# Fitting an antibody to the helices of FlbT

A valine on one helix of the flagellar protein FlbT was touched by three consecutive residues of the starting antibody Fv: an arginine, an isoleucine and a phenylalanine. Around that valine, the target offered a mix of nonpolar and charged side chains. Every structure here was predicted, and every effect on binding was computed from those models rather than measured.

The FlbT sequence: MPLMLTLKPGERVILAGAVIKNGPTVSHLQIENQVTLLRQKDILTEIEATTPCKKIYLIVQLMYIGDGLNSELAQVYWDLVRDVLTAAPSTNDLISQISAYILNSSFYPALKVAKKLILYEEELIKHATTLG

The starting Fv: VH: DVQLQESGPSLVKPSQTLSLTCSVTGDSILSSAWSWIRKFPGNRLEYMGYVRIFDDTGYNPSLKSRISITRDTSKNQYYLDLNSVTTEDTATYYCANNKLDYWGQGTLVTVSA VL: DIVLTQSPATLSVTPGNSVSLSCRASQSVGSELHWYQQKSHESPRLLIKFASTLESGIPSRFSGSGSGTDFTLSINSVETEDFGMYFCQQSYSSPYTFGGGTKLEIK

The predicted pose of the binder on its target:
Amino acid sequence: MPLMLTLKPGERVILAGAVIKNGPTVSHLQIENQVTLLRQKDILTEIEATTPCKKIYLIVQLMYIGDGLNSELAQVYWDLVRDVLTAAPSTNDLISQISAYILNSSFYPALKVAKKLILYEEELIKHATTLG
Amino acid sequence: DVQLQESGPSLVKPSQTLSLTCSVTGDSILSSAWSWIRKFPGNRLEYMGYVRIFDDTGYNPSLKSRISITRDTSKNQYYLDLNSVTTEDTATYYCANNKLDYWGQGTLVTVSA
Amino acid sequence: DIVLTQSPATLSVTPGNSVSLSCRASQSVGSELHWYQQKSHESPRLLIKFASTLESGIPSRFSGSGSGTDFTLSINSVETEDFGMYFCQQSYSSPYTFGGGTKLEIK
């Protein structure tokens, strides 16, 4: 079934590995086959990845929009996981889910759990700031 | 496939900073770690260090505080800065991916008064 | 730093004969030992990765063996295009290090 994609002026989308920025007017696209898609609201840039859990999200994003897991991305991922688990052991359940999806090459489900990890991190930071 | 190209000055005076650029095409620099290697007169190769996503770096201890490897993702480039050079830093400098299976052509840098 | 010692420093051979080049590590590197060829005025070219895995596009006359501390690069029936420098490199421990090289030259 074709996918209908409506892009606002200037909206970005990652489609089949390409980063596309729409022009000054609304565009309506029909995607006739299944491809990887990541809408602007779900795209994280390196500059925006300011916390350890956002960095995990970006690494999973690179796996999803690119060629999957490779040794370079794996090394960065496991280093980040080690740091996060050391600093916040309560993240273990979410991280274990992300890791399981990555090892099964299910990168979009991994990305969805990585989003939950970001939200959990935000709550941990908010709680710590309130106590200080 | 991935291609790498070094650029920068071929002559640097002692005590100055050696600065080189590596331009990467055929892949995003976010997806890998990127390295600098040099070859001295007499065929000795030295791994200098790498940079990867989030500006995470690893440097050869022999170069310690003299070396800096940085990147600019908007240009798909990464850079070598080597401070306080001496004639002993005269070498051919290569950029490469960190697996060392893709190499630039190399650029000879002479450090001379 | 892990020191890689290559021997011999120079190896003279008549084309058609076979040769073996040695690389010995100062401590175990497991299988994380790689072999490169470098001809005059060229960049290093990866030949063998992880001790014994032939890189894509490399002729099958090249082979690698060993683990731990002792590694060998073998070239069956050397061709004139094979002359040049050969380096081993370890990726087991930071910093990566290279051997001093073996020059393969025509006899």

HC and LC denote the antibody's heavy and light chains, numbered sequentially rather than by an antibody scheme. The main starting contacts all came from the HC. In CDR-H2, HC Ile53 and HC Phe54 lay against FlbT Leu58, Ile59 and Val76, while HC Arg52 formed a salt bridge with FlbT Asp79. HC Leu30 in CDR-H1 met FlbT Leu62, and HC Arg71 in the framework paired with FlbT Glu46.

Each mutant was made from the best design so far, called the template, and compared with it.

## CDR-H1 beside FlbT Glu72

The first change was HC Ala33→Phe, at a position where the alanine only grazed FlbT Glu72. It was predicted to be helpful, and the mutant became the template. The new ring rested against FlbT Glu72, Gln75 and Val76, probably covering a stretch of helix that a methyl group could not reach.

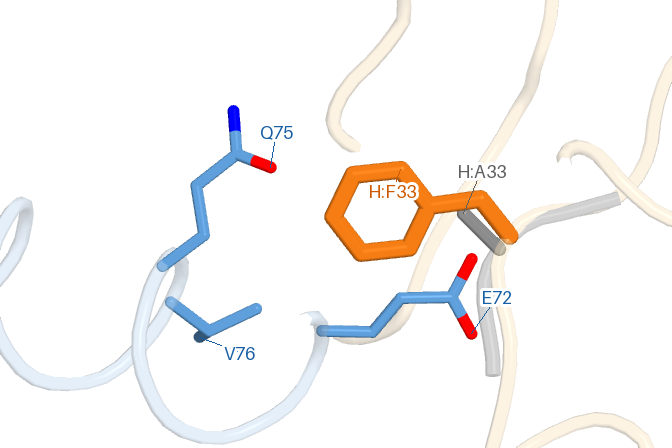
HC Ala33→Phe, with the old side chain in gray, the new one in orange, and FlbT Glu72, Gln75 and Val76 in blue. These views use one predicted model apiece and draw its polar contacts as dashes; a bond that most other predictions lack is treated as absent in the text.

## CDR-H2 around FlbT Val76

HC Phe54→Gln replaced a residue that contacted FlbT Glu46, Lys55, Leu58, Ile59 and Val76 and made a backbone hydrogen bond to Glu46. The change was predicted to be very harmful. No reliable placement on the target emerged for this mutant. A flexible, polar amide was presumably a poor substitute for a ring among so many nonpolar groups.

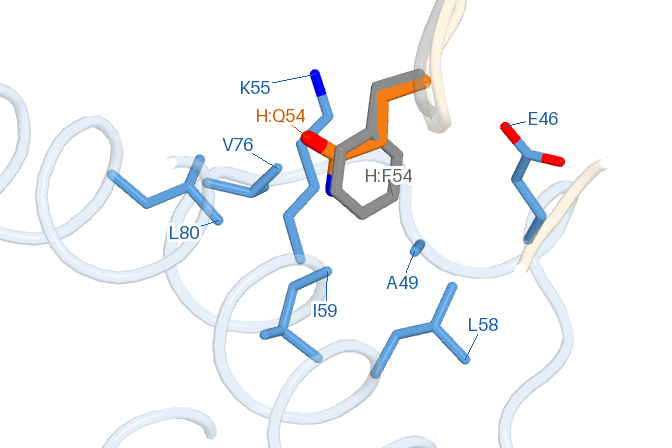
HC Phe54→Gln, overlaid on the template's pose near FlbT Glu46, Lys55, Leu58, Ile59 and Val76.

In HC Arg52→Lys, the outgoing arginine had leaned on FlbT Val76 and paired with Asp79. This swap was predicted to be deleterious. Lysine made no salt bridge and only brushed FlbT Gln75 and Val76. HC Phe54 also lost touch with Val76, although HC Leu30 gained contact with FlbT Leu62. Positive charge alone seemed insufficient without arginine's longer reach and broad, hydrogen-bonding tip.

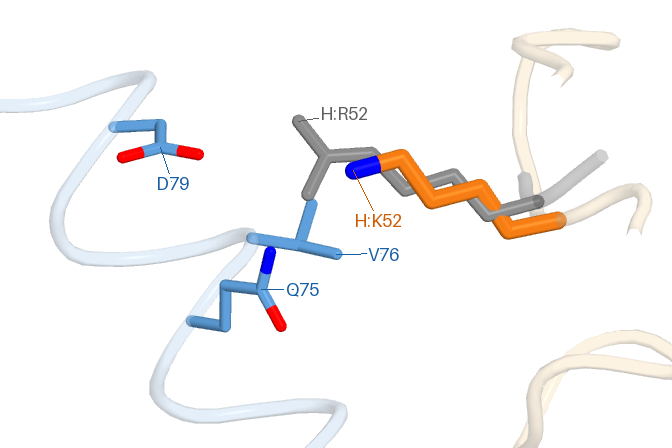
HC Arg52→Lys beside FlbT Gln75, Val76 and Asp79.

HC Phe54→Tyr added a hydroxyl to the ring lying among FlbT Lys55, Leu58, Ile59 and Val76. The predicted effect was strongly deleterious. Tyrosine kept most of the old contacts and hydrogen-bonded to the backbone of FlbT Lys55, but it lost Val76. Elsewhere, HC Asn98 gained packing and a hydrogen bond with FlbT Glu72. Accommodating the hydroxyl may have unseated the ring, at a cost the new bonds could not repay.

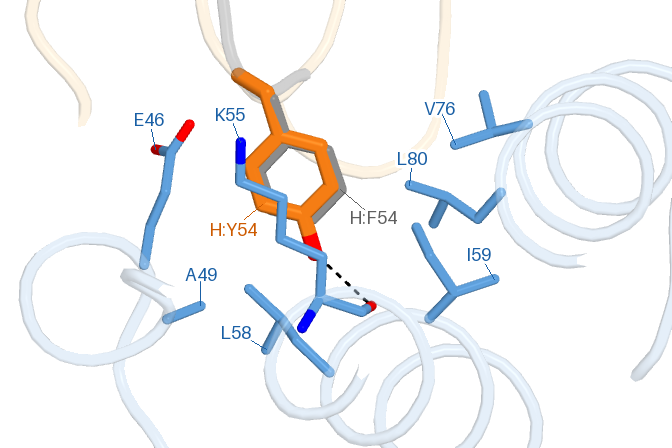
HC Phe54→Tyr among FlbT Glu46, Lys55, Leu58, Ile59 and Val76.

## A polar position in CDR-H1

HC Ser32→Arg exchanged a serine that hydrogen-bonded to FlbT Glu72 for a long, positive side chain. The change was predicted to be beneficial and was carried forward. Arginine made only glancing contact with Glu72, so the contacts did not explain the gain. Longer-range attraction to this acidic part of the target was one possibility.

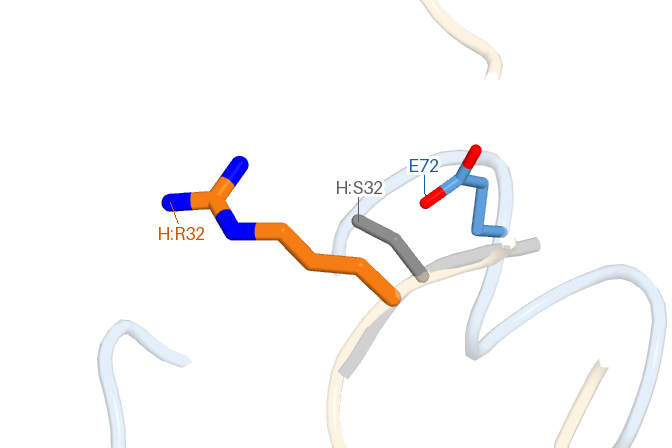
HC Ser32→Arg next to FlbT Glu72.

## The patch at FlbT Leu58 and Ile59

HC Phe54→Trp enlarged the ring that spanned FlbT Glu46, Lys55, Leu58, Ile59 and Val76. It was predicted to be harmful. Tryptophan kept the backbone hydrogen bond but traded FlbT Val76 for Leu80. Its neighbors changed too: HC Ile53 gave up FlbT Val76 and met Glu46, and HC Arg52 lost its salt bridge to FlbT Asp79. The extra bulk apparently disturbed the fit of the whole loop.

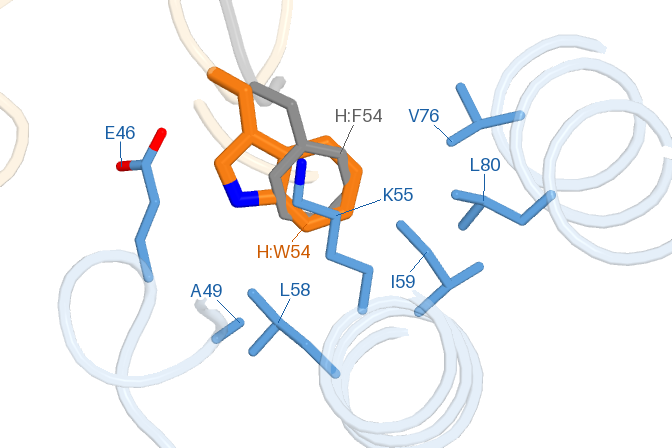
HC Phe54→Trp with FlbT Glu46, Lys55, Leu58, Ile59, Val76 and Leu80.

HC Phe54→Glu put a negative charge where the ring had touched both FlbT Lys55 and Glu46, along with their nonpolar neighbors. This was predicted to be severely deleterious, and the modelled complex was too uncertain to interpret. Burying a carboxylate near Glu46 would probably cost more than any attraction to Lys55 could return.

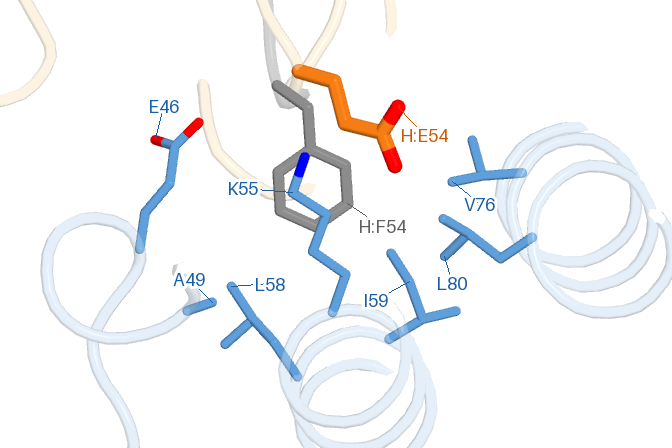
HC Phe54→Glu, superimposed on the template's pose beside FlbT Glu46, Lys55, Leu58, Ile59 and Val76.

## Two loops at FlbT Glu72

HC Phe33→Leu altered a residue that covered FlbT Glu72, Gln75 and Val76 and, in this template, made a backbone hydrogen bond to Glu72. The change was predicted to be highly harmful. Leucine retained only the packing against Glu72, and a new salt bridge from HC Arg32 to that glutamate did not compensate. The shorter, branched side chain seemed unable to lie along the helix as the flat ring had.

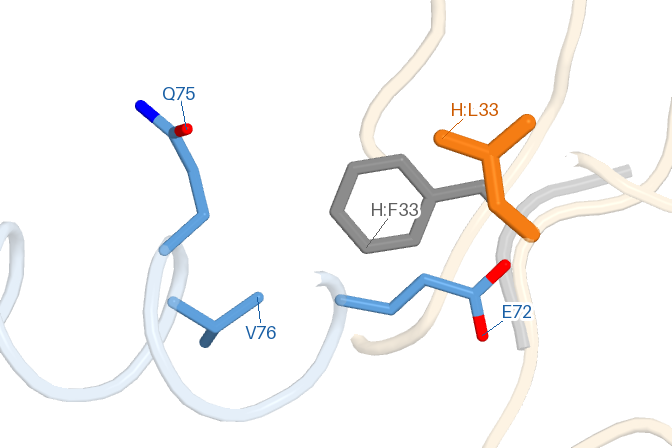
HC Phe33→Leu facing FlbT Glu72, Gln75 and Val76.

In CDR-H3, HC Lys99→Tyr replaced a lysine resting against FlbT Glu72. The predicted result was deleterious. Tyrosine still contacted Glu72 and added a hydrogen bond to FlbT Ser71. Losing a positive charge beside the glutamate may have outweighed that bond.

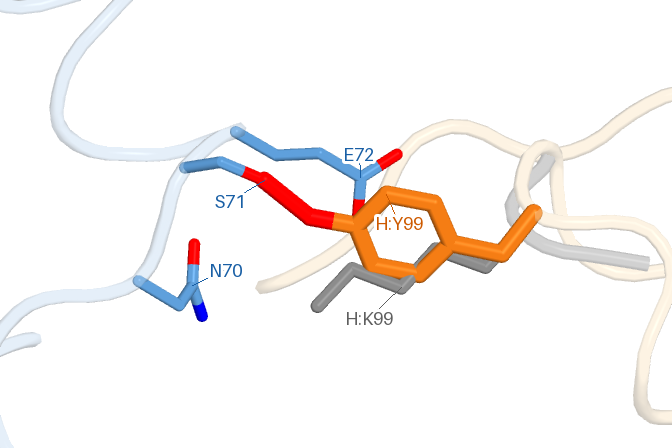
HC Lys99→Tyr near FlbT Asn70, Ser71 and Glu72.

## The nonpolar pair in CDR-H2

HC Phe54→Leu offered an aliphatic side chain in place of the ring touching FlbT Leu58, Ile59 and Val76. It was predicted to be very harmful, and the mutant had no dependable binding pose. Being hydrophobic was apparently not enough here, which suggested that phenylalanine's size and flat shape mattered too.

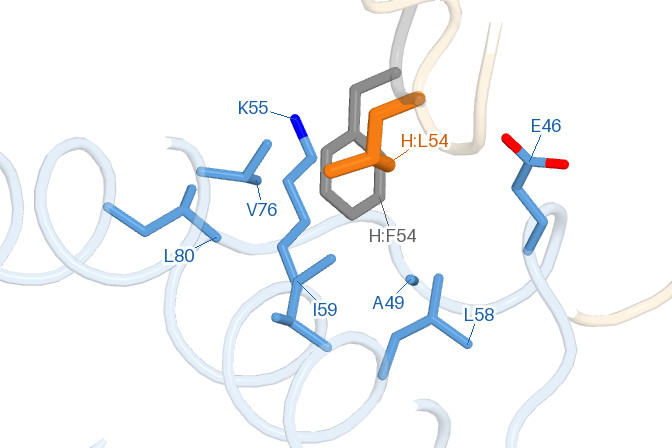
HC Phe54→Leu, placed on the template's pose among FlbT Glu46, Lys55, Leu58, Ile59 and Val76.

Next door, HC Ile53→Tyr changed a residue nestled against FlbT Leu58, Ile59 and Val76. A strongly deleterious effect was predicted. The antibody could not be positioned with confidence, leaving no contacts to inspect. A long ring with a polar tip may have been too much for the space beside HC Phe54.

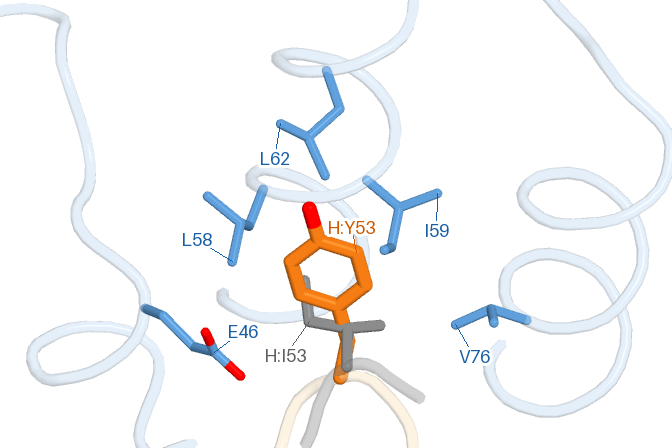
HC Ile53→Tyr, overlaid on the template's pose with FlbT Leu58, Ile59, Leu62 and Val76.

## CDR-H1 between FlbT Leu62 and Glu72

HC Arg32→Phe swapped the arginine that skimmed FlbT Glu72 for an uncharged ring. This change was predicted to be severely harmful. The ring found FlbT Leu62, but the antibody shifted on the target. HC Asn98 gained a hydrogen bond to FlbT Glu72, while HC Phe33 lost its own, along with its contacts to FlbT Gln75 and Val76. The new packing likely came at the expense of a more valuable neighbor.

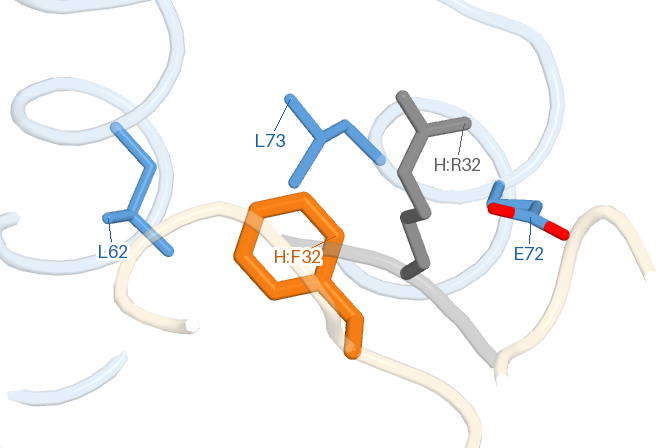
HC Arg32→Phe with FlbT Leu62, Glu72 and Leu73.

HC Phe33→Asn put a small amide where the ring lay across FlbT Glu72, Gln75 and Val76. It was predicted to be harmful. Asparagine kept both the packing and the backbone hydrogen bond with Glu72, but lost the other two contacts, the likely source of the penalty. Keeping that bond might explain why it fared less badly than leucine.

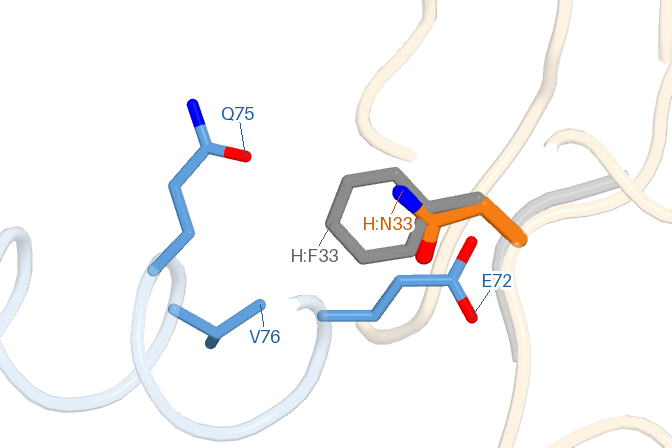
HC Phe33→Asn alongside FlbT Glu72, Gln75 and Val76.

HC Ser31→Thr added a methyl group to a serine in marginal contact with FlbT Glu72 and Leu73. The change was predicted to be beneficial, and this mutant became the template. Threonine settled against FlbT Leu62, as HC Leu30 did. It probably added nonpolar contact while being small enough to leave HC Phe33 in place.

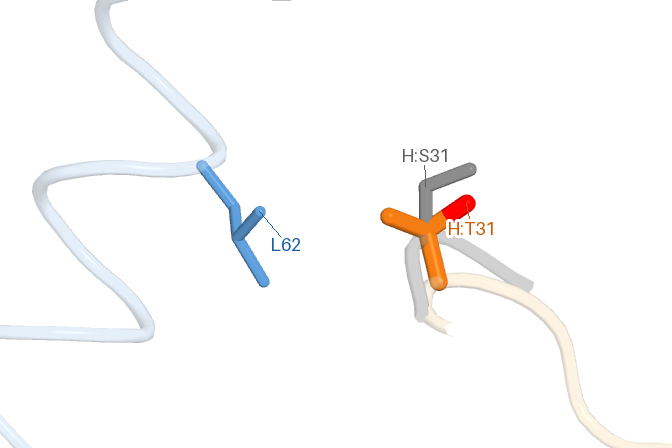
HC Ser31→Thr beside FlbT Leu62.

## The whole interface

The best design carried HC Ser31→Thr + Ser32→Arg + Ala33→Phe, all in CDR-H1, with the LC unchanged. Together these changes were predicted to be highly beneficial relative to the start, and the interface was modelled with confidence.

The final Fv: VH: DVQLQESGPSLVKPSQTLSLTCSVTGDSILTRFWSWIRKFPGNRLEYMGYVRIFDDTGYNPSLKSRISITRDTSKNQYYLDLNSVTTEDTATYYCANNKLDYWGQGTLVTVSA VL: DIVLTQSPATLSVTPGNSVSLSCRASQSVGSELHWYQQKSHESPRLLIKFASTLESGIPSRFSGSGSGTDFTLSINSVETEDFGMYFCQQSYSSPYTFGGGTKLEIK

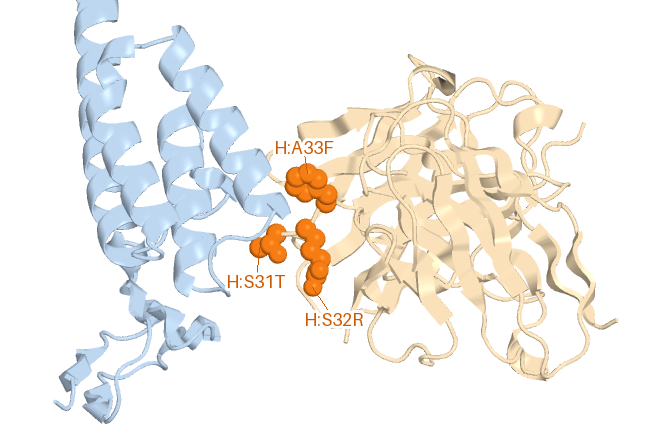
The final complex, with FlbT in pale blue, the antibody in pale orange, and the side chains that differ from the start as orange spheres.

The predictions favored an interface carried by two phenylalanines: HC Phe54 on the patch around FlbT Leu58 and Ile59, and HC Phe33 along FlbT Glu72 and Gln75, with both reaching Val76. They also favored a compact, branched isoleucine at HC 53, arginine at HC 52 to pair with FlbT Asp79, and threonine at HC 31 against FlbT Leu62. Near FlbT Glu72, positive side chains at HC 32 and 99 did better than the alternatives tried. HC Leu30 and HC Arg71 made contacts but were never varied.

The models argued against every replacement tried for either phenylalanine, even close relatives, as well as lysine at HC 52 and new aromatic rings at HC 32, 53 or 99. On this surface, they favored preserving the close fit around FlbT Val76 over trading it for an extra hydrogen bond or salt bridge.